# Side-chain changes at a nanobody interface with holo-[acyl-carrier-protein] synthase

Target, holo-[acyl-carrier-protein] synthase from unclassified Candidatus Omnitrophota: MIIGTGIDIIEVSRVKKALDIWGDKFLNRVFTKRELSYANKKKFPHENLAARFACKEAVLKAFGDTRVGVNLKNIEVLNDSKGKPEVILHEEARRFANKNKLNKIIVSMSHTNNYAVSNAILWRNEY

Starting binder, a 113-residue nanobody (VHH): QVQLVESGGGLVQPGRSLRLSCAASGYTDIDFYSAWYRQAPGKQRELVASIRHDGSINYADSVKGRFTISRDNGKNTVYLQMNSLKPEDTAVYYCNVLWNDYWGQGTQVTVSS

In silico complex, binder last:
């Protein structure tokens, strides 16, 4: 059953501005090394980073628990072998998911030059 | 370098109000994420209130309806309006932003008769 949903949209220019001013300080606060490696391979790395930020935010909104939002790196957005986005939870986010018996997080991401949008669906198996 | 300076704490009687301020210096994009945390003696630091980049606001259940977080991007300042204060609100209050894992001195709030 679906136990939560979230959506987030952000202007790519806001991510670019943060990168221009703070560089690695911003990147390393928000993204894991694996996320940065994936995004830097893309033709549009800023748009990809903005989409991943929006994905983390969408997952947090779906959880509704403010403690999960303290460290965005605990919501890691990777890609499977088919290129489909996949969420891996760490630390407090993983503990929250286990407490709520969360089985699956389904996400989708998209961007233009100007905007990035992501959604998240939290799924729990019926017993 | 980012510096966050909390102020506005004090000793107050139950039922009174305080307004906390957090002045950010250097570049901080409080527009991405702004939050207030608190830590009572012998307890873990807990999230009190947050504002996300889209303006969505979250409160801890214990403060919902009594506390209001706000920010002024032009002044690079985050605020916490605390109404109907209770002894359980006694703590050191800290602000935080997206990329800052530094915890400053905070501002002490003491609610007692």
């Amino acid at each position: 059953m679906i136990i939560g949903t979230g959506i987030d949209i952000i202007e790519v220019s806001r991510v670019k501005k943060a990168l221009d001013i703070w560089g690695d300080k911003f990147l390393n606060r928000v993204f894991t090394k694996r996320e940065l490696s994936y995004a830097n391979k893309k033709k549009f790395p800023h748009e990809n980073l903005a989409a991943r930020f929006a994905c983390k935010e969408a997952v947090l909104k779906a959880f509704g628990d403010t403690r999960v939002g303290v460290n965005l790196k605990n919501i890691e957005v990777l890609n499977d072998s088919k290129g489909k986005p996949e969420v891996i939870l760490h630390e407090e986010a993983r503990r929250f998911a286990n407490k709520n018996k969360l089985n699956k997080i389904i996400v989708s991401m998209s961007h233009t030059n100007n905007y990035a949008v992501s959604n998240a669906i939290l799924w729990r198996n019926e017993y | 370098q980012v510096q966050l300076v909390e102020s506005g704490g004090g000793l107050v009687q139950p039922g009174r109000s305080l307004r906390l301020s957090c002045a950010a210096s250097g570049y901080t994009d409080i527009d991405f994420y702004s939050a207030w945390y608190r830590q009572a003696p012998g307890k873990q630091r807990e999230l009190v209130a947050s504002i996300r980049h889209d303006g969505s606001i979250n409160y801890a259940d214990s403060v919902k309806g009594r506390f209001t977080i706000s920010r002024d991007n032009g002044k690079n300042t985050v605020y916490l309006q605390m109404n109907s204060l209770k002894p359980e609100d006694t703590a050191v209050y800290y602000c935080n932003v997206l990329w800052n894992d530094y915890w400053g001195q905070g501002t002490q709030v003491t609610v007692s008769s």

The target site was mostly helical. It combined nonpolar side chains (Ile10, Ala18, Ile21, Trp22, Phe26, Phe53) with basic ones (Arg14, Lys17, Lys25, Arg29, Lys61) and the acids Asp8 and Glu57. In the starting design, CDR1 lay against target Arg14 and Trp22, CDR2 reached Asp8, Glu57 and Lys61, and CDR3 met Phe26 and Arg29.

All structures were predicted, and every binding outcome was computed from them rather than measured. Each round mutated the parent, meaning the best design up to that point. Numbering is sequential along each chain and follows no antibody scheme.

## The nonpolar patch and its margins

In round 1, the F32V variant was predicted to engage the target far less strongly than the parent. Phe32 in CDR1 had rested against target Ile10, Arg14, Ala18, Phe26 and Phe53, whereas valine only grazed Arg14, and the binder settled in a different position. Valine was probably too short to reach across this patch.

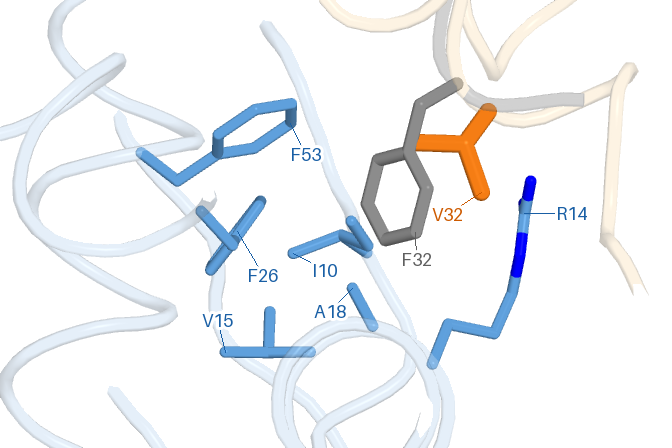
F32V near target Ile10, Arg14, Ala18, Phe26 and Phe53, with the old side chain gray, the new one orange and target residues blue. Each close-up shows one of several predicted models, with close polar atoms joined by dashes; the text goes by what most predictions agree on, which may be fewer bonds.

Round 2 combined R52W in CDR2 with W99E in CDR3, and predicted binding suffered. Trp52 lay against target Glu57, Leu60 and Lys61 but could not reproduce arginine's salt bridge to Glu57. Glu99 still touched target Arg29, yet lacked tryptophan's backbone hydrogen bond to it and its contact with Phe26. Either loss could have contributed.

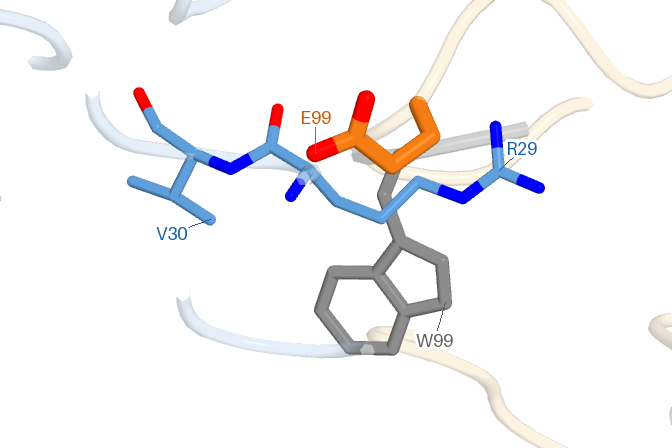
W99E near target Arg29 and Val30, with the old binder laid onto the new pose.

For Y27K with F32L in round 3, predicted binding was higher, and this variant became the parent. Lys27 met target Ile21, where tyrosine had engaged Trp22. Leu32 covered less than phenylalanine had but, unlike valine, still reached target Ala18 and Phe26. Elsewhere in CDR1, Thr28 gained contact with target Trp22, while Asp29 met Ile21 and formed a salt bridge with Lys17. The gain may have come from this rearrangement, and neither mutation could be credited alone.

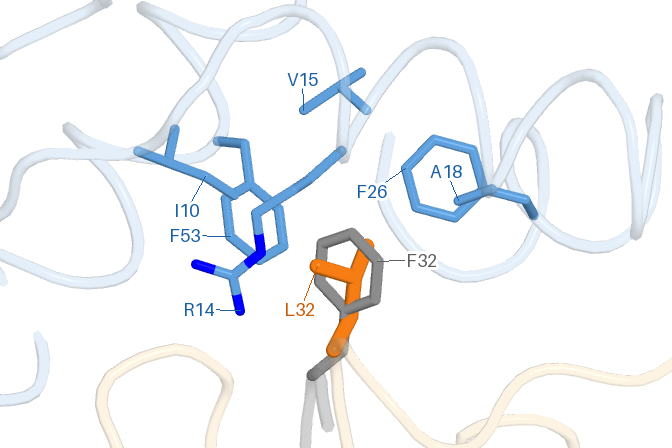
F32L among target Ile10, Arg14, Ala18, Phe26 and Phe53.

## CDR2 at the charged edge, and neighboring CDR1

Round 4 introduced H53K and N58S, which made a poorer predicted binder than the parent. Binder His53 had hydrogen-bonded to target Asp8 and, through a backbone bond, to Arg14, while lying against Ile10, Phe53 and Glu57. Lysine formed a salt bridge with Asp8 and bonded to the Ile9 backbone, but lost Arg14, Phe53 and Glu57. Ser58 replaced asparagine's packing against target Thr66 with a hydrogen bond. The new polar contacts apparently did not make up for those lost.

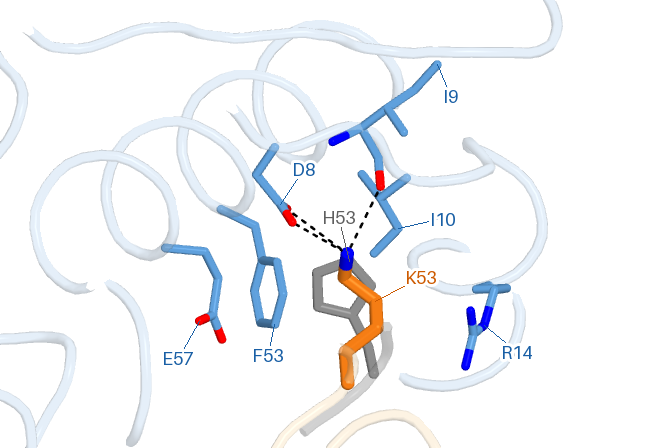
H53K near target Asp8, Ile9, Ile10, Arg14, Phe53 and Glu57.

With D29F, D54G and I57T in round 5, the modelled complex was likely much looser than the parent's. Binder Phe29 spread over target Lys17, Ala18, Ile21 and Trp22 but gave up the Lys17 salt bridge. Gly54 removed an unfavorable approach to target Asp8, along with a salt bridge to Lys61. Binder position 57 made no lasting contact in either form. The lost charge pairs may have outweighed the added nonpolar surface.

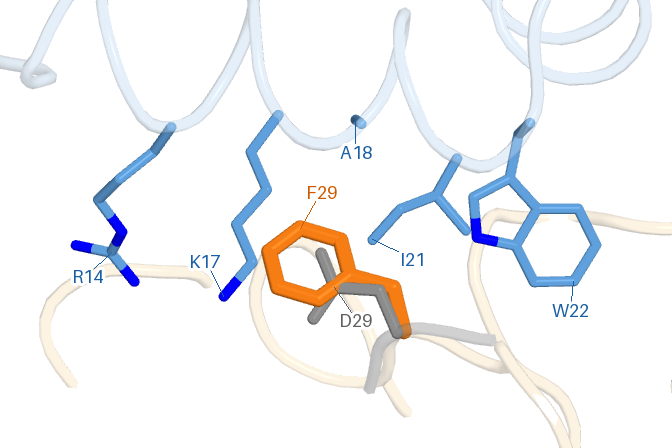
D29F beside target Lys17, Ala18, Ile21 and Trp22.

In round 6, the variant bearing K27Y, T28S and D31G was predicted to engage the target less strongly than the parent. Tyr27 touched target Trp22 as well as Ile21, but Ser28, lacking threonine's methyl group, left Trp22. Gly31 lost aspartate's salt bridge to target Arg14, and binder Asp29 turned to that arginine from Lys17 and Ile21. This partly undid the CDR1 arrangement of round 3.

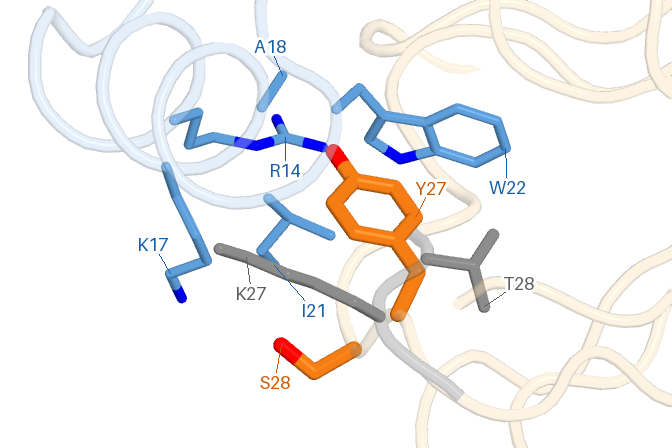
K27Y and T28S near target Lys17, Ile21 and Trp22, with the old binder laid onto the new pose.

Round 7 paired K27T with H53Y, and predicted binding suffered badly. No reliable placement of the binder emerged, so the new contacts could not be assessed. Threonine might have fallen short of target Ile21, or tyrosine might have crowded histidine's place between target Asp8, Ile10 and Phe53.

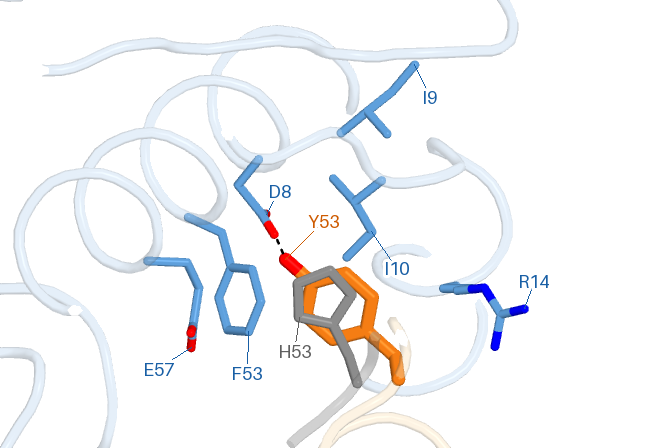
H53Y with target Asp8, Ile10, Arg14, Phe53 and Glu57.

## CDR1 along the Arg14 helix

For D31Y in round 8, predicted binding was about level with the parent, which was retained. Tyrosine lay against target Arg14 in place of aspartate's salt bridge, and binder Asp29 kept touching target Lys17 without pairing with its charge. Neither salt bridge therefore seemed essential, perhaps because an aromatic ring can also sit favorably against arginine.

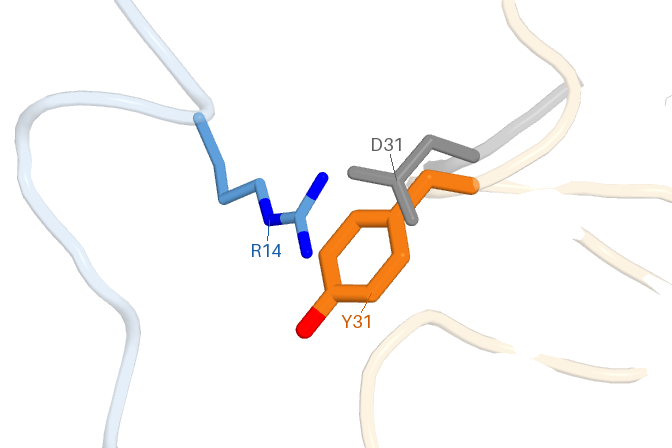
D31Y beside target Arg14.

Round 9 brought D29W, D31E and R52G, which made a much poorer predicted binder. Trp29 covered target Ile21 and Trp22 without aspartate's link to Lys17. Glu31 kept the negative charge but only brushed target Arg14, and Gly52 lost the salt bridge to Glu57. The binder also moved on the target, possibly because both loops had lost anchoring contacts.

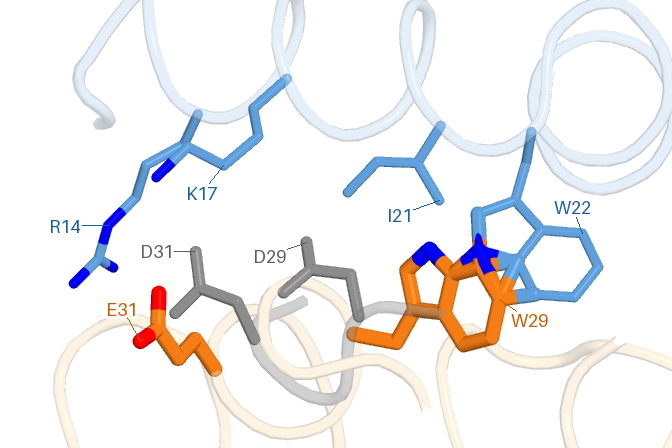
D29W and D31E near target Arg14, Lys17, Ile21 and Trp22.

With D29Q and D31G in round 10, the predicted complex was likely far looser than the parent's. Gln29 stayed against target Lys17 and Ile21, and Gly31 made a backbone hydrogen bond to Arg14, but both salt bridges disappeared. Binder Trp99 also lost its packing against target Arg29. Removing both acids may have been costly beside this basic helix, although round 8 showed that the salt bridges alone could not explain the drop.

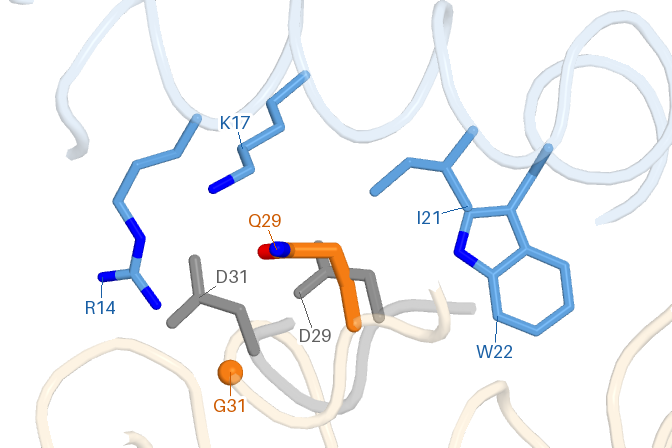
D29Q and D31G near target Arg14, Lys17, Ile21 and Trp22.

In round 11, the variant with D29A and L32I was predicted to engage the target less strongly than the parent. Ala29 lost the salt bridge to target Lys17 and made only slight contact with Ile21 and Trp22. Ile32 touched target Phe53 instead of Ala18 and Phe26. Isoleucine, like valine, branches close to the backbone, which may suit this position poorly, but its effect was not isolated.

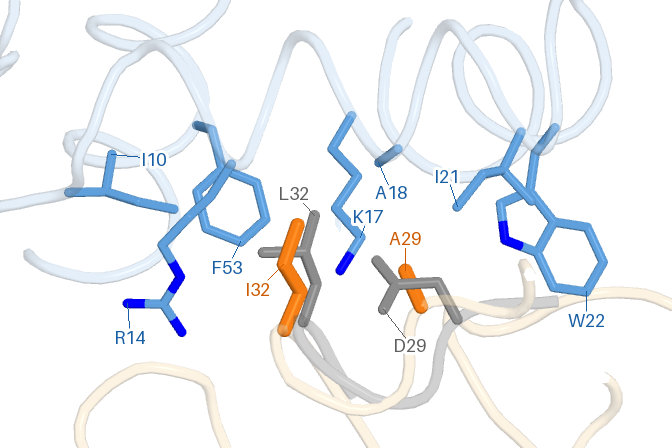
L32I and D29A near target Lys17, Ala18, Ile21, Trp22 and Phe53.

## CDR3 at Lys25 and Arg29, with the other loops

Round 12 combined D31S, Y59L and D101S, and predicted binding improved, making this variant the parent. Ser31 exchanged the salt bridge to target Arg14 for a backbone hydrogen bond. Leu59 grazed target Thr66, where tyrosine had made no consistent contact. Asp101 had no stable partner in the previous parent, whereas Ser101 touched target Lys25 and hydrogen-bonded to Arg29. Small polar groups may have fitted these basic residues better than the acids did, though the three contributions could not be separated.

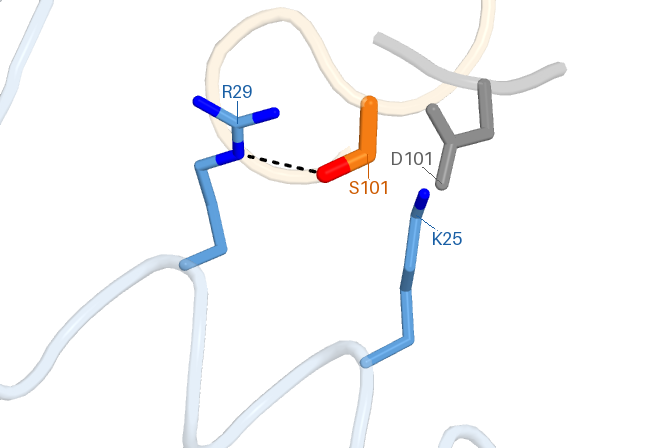
D101S beside target Lys25 and Arg29.

For S31K, S56V and L98I in round 13, predicted binding was far lower, and the model gave no dependable arrangement of the complex. In the parent, Ser31 had bonded to target Arg14, Ser56 had brushed Lys61, and Leu98 had nestled against Trp22, Lys25 and Phe26. Repulsion between binder Lys31 and target Arg14 was one plausible cause, and the altered branching of Ile98 another.

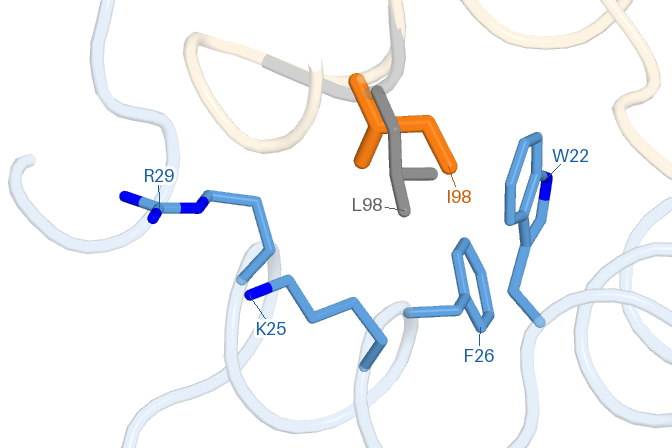
L98I near target Trp22, Lys25, Phe26 and Arg29, with the variant laid onto the earlier design's pose.

Round 14 introduced K27Y and L98F, giving a poorer predicted binder than the parent. Tyr27, like lysine, bonded to target Asp20 and touched Ile21, and Phe98 had the same neighbors as leucine. However, binder Asp29 and Trp99 lost their backbone hydrogen bonds to target Trp22 and Arg29, respectively. The bulky rings may have nudged the loops out of place.

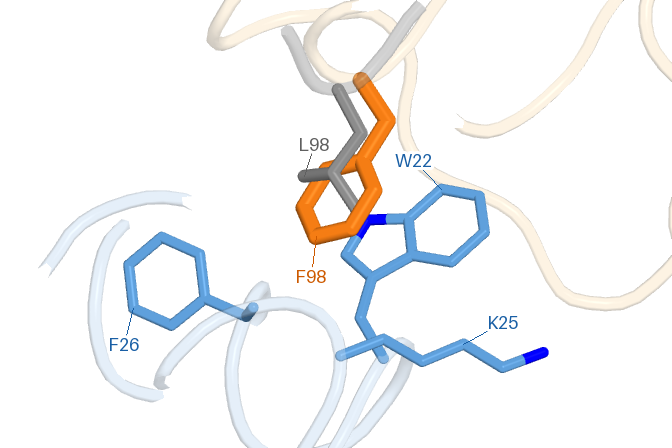
L98F against target Trp22, Lys25 and Phe26.

## The Trp22 face and the CDR2 side of the site

With D29F and L59Y in round 15, the modelled complex was likely much looser than the parent's. Binder Phe29 contacted target Ala18, Ile21 and Trp22 but lost the backbone hydrogen bond to Trp22, and binder Lys27 left Ile21. Tyr59 lacked leucine's light contact with target Thr66. Asp29 had no salt bridge in this parent, so its value may have lain in supporting the shape of CDR1.

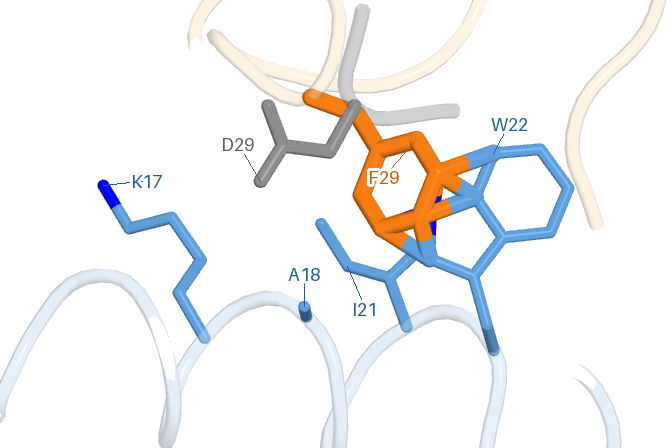
D29F beside target Lys17, Ala18, Ile21 and Trp22.

In round 16, the variant carrying H53K and S101N was predicted to engage the target far less strongly, and it could not be placed with confidence. The mutations removed the histidine ring from beside target Asp8 and Ile10 and enlarged the serine that had bonded to target Arg29. The result agreed with earlier losses involving binder His53, without isolating that position.

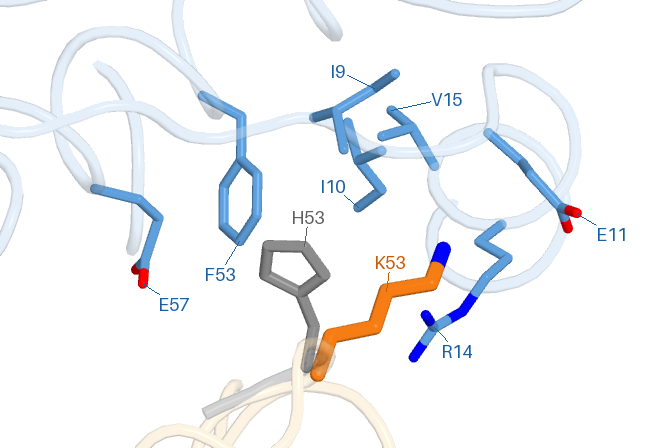
H53K near target Ile10, Arg14, Phe53 and Glu57, with the variant laid onto the earlier design's pose.

Round 17 tested L59Q alone, and predicted binding improved, so the mutation was kept. Leucine had just reached target Thr66, whereas glutamine made no persistent contact, and binder His53 lost its packing against target Glu57. The contacts did not explain the gain. Glutamine may simply have been better suited to a position away from the center of the interface.

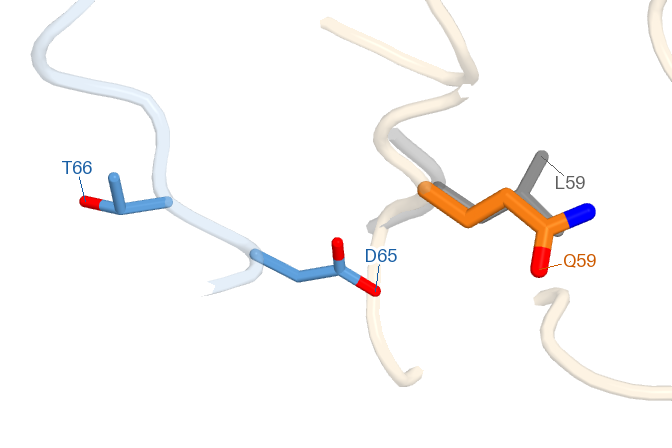
L59Q near target Asp65 and Thr66.

## The resulting interface

The round 17 variant was the best overall. It carried Y27K, D31S, F32L, Y59Q and D101S, had a confidently modelled interface, and was predicted to bind far better than the starting design.

Final binder: QVQLVESGGGLVQPGRSLRLSCAASGKTDISLYSAWYRQAPGKQRELVASIRHDGSINQADSVKGRFTISRDNGKNTVYLQMNSLKPEDTAVYYCNVLWNSYWGQGTQVTVSS

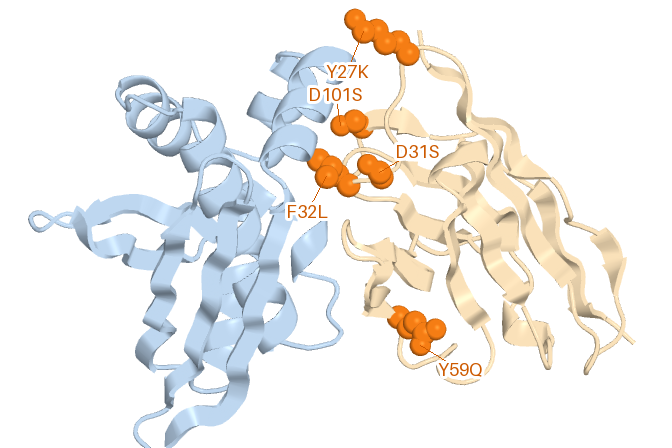
The whole final complex, with the target pale blue, the binder pale orange and side chains that differ from the start as orange spheres.

The predictions favored close coverage of the target's Ile21, Trp22 and Phe26 surface by binder Lys27, Thr28, Asp29, Leu32 and Leu98. Position 32 appeared to need a nonpolar side chain long enough to reach Phe26, and binder Trp99 extended the coverage to target Arg29, Val30, Phe53 and Leu72. In CDR2, the favored design kept His53 against target Asp8 and Ile10, with Arg52 and Asp54 pairing with target Glu57 and Lys61. Beside target Arg14 and Arg29, serines at binder positions 31 and 101 served without a complementary charge, and glutamine was preferred to leucine at position 59.

The clearest change to avoid was valine at binder position 32. The predictions also disfavored every variant that replaced binder Asp29, Arg52, His53 or Leu98, or that restored Tyr27, although each of these changes came with others. Added aromatic bulk brought no predicted gain, and the models favored compact side chains that preserved the backbone hydrogen bonds with target Arg14, Trp22 and Arg29.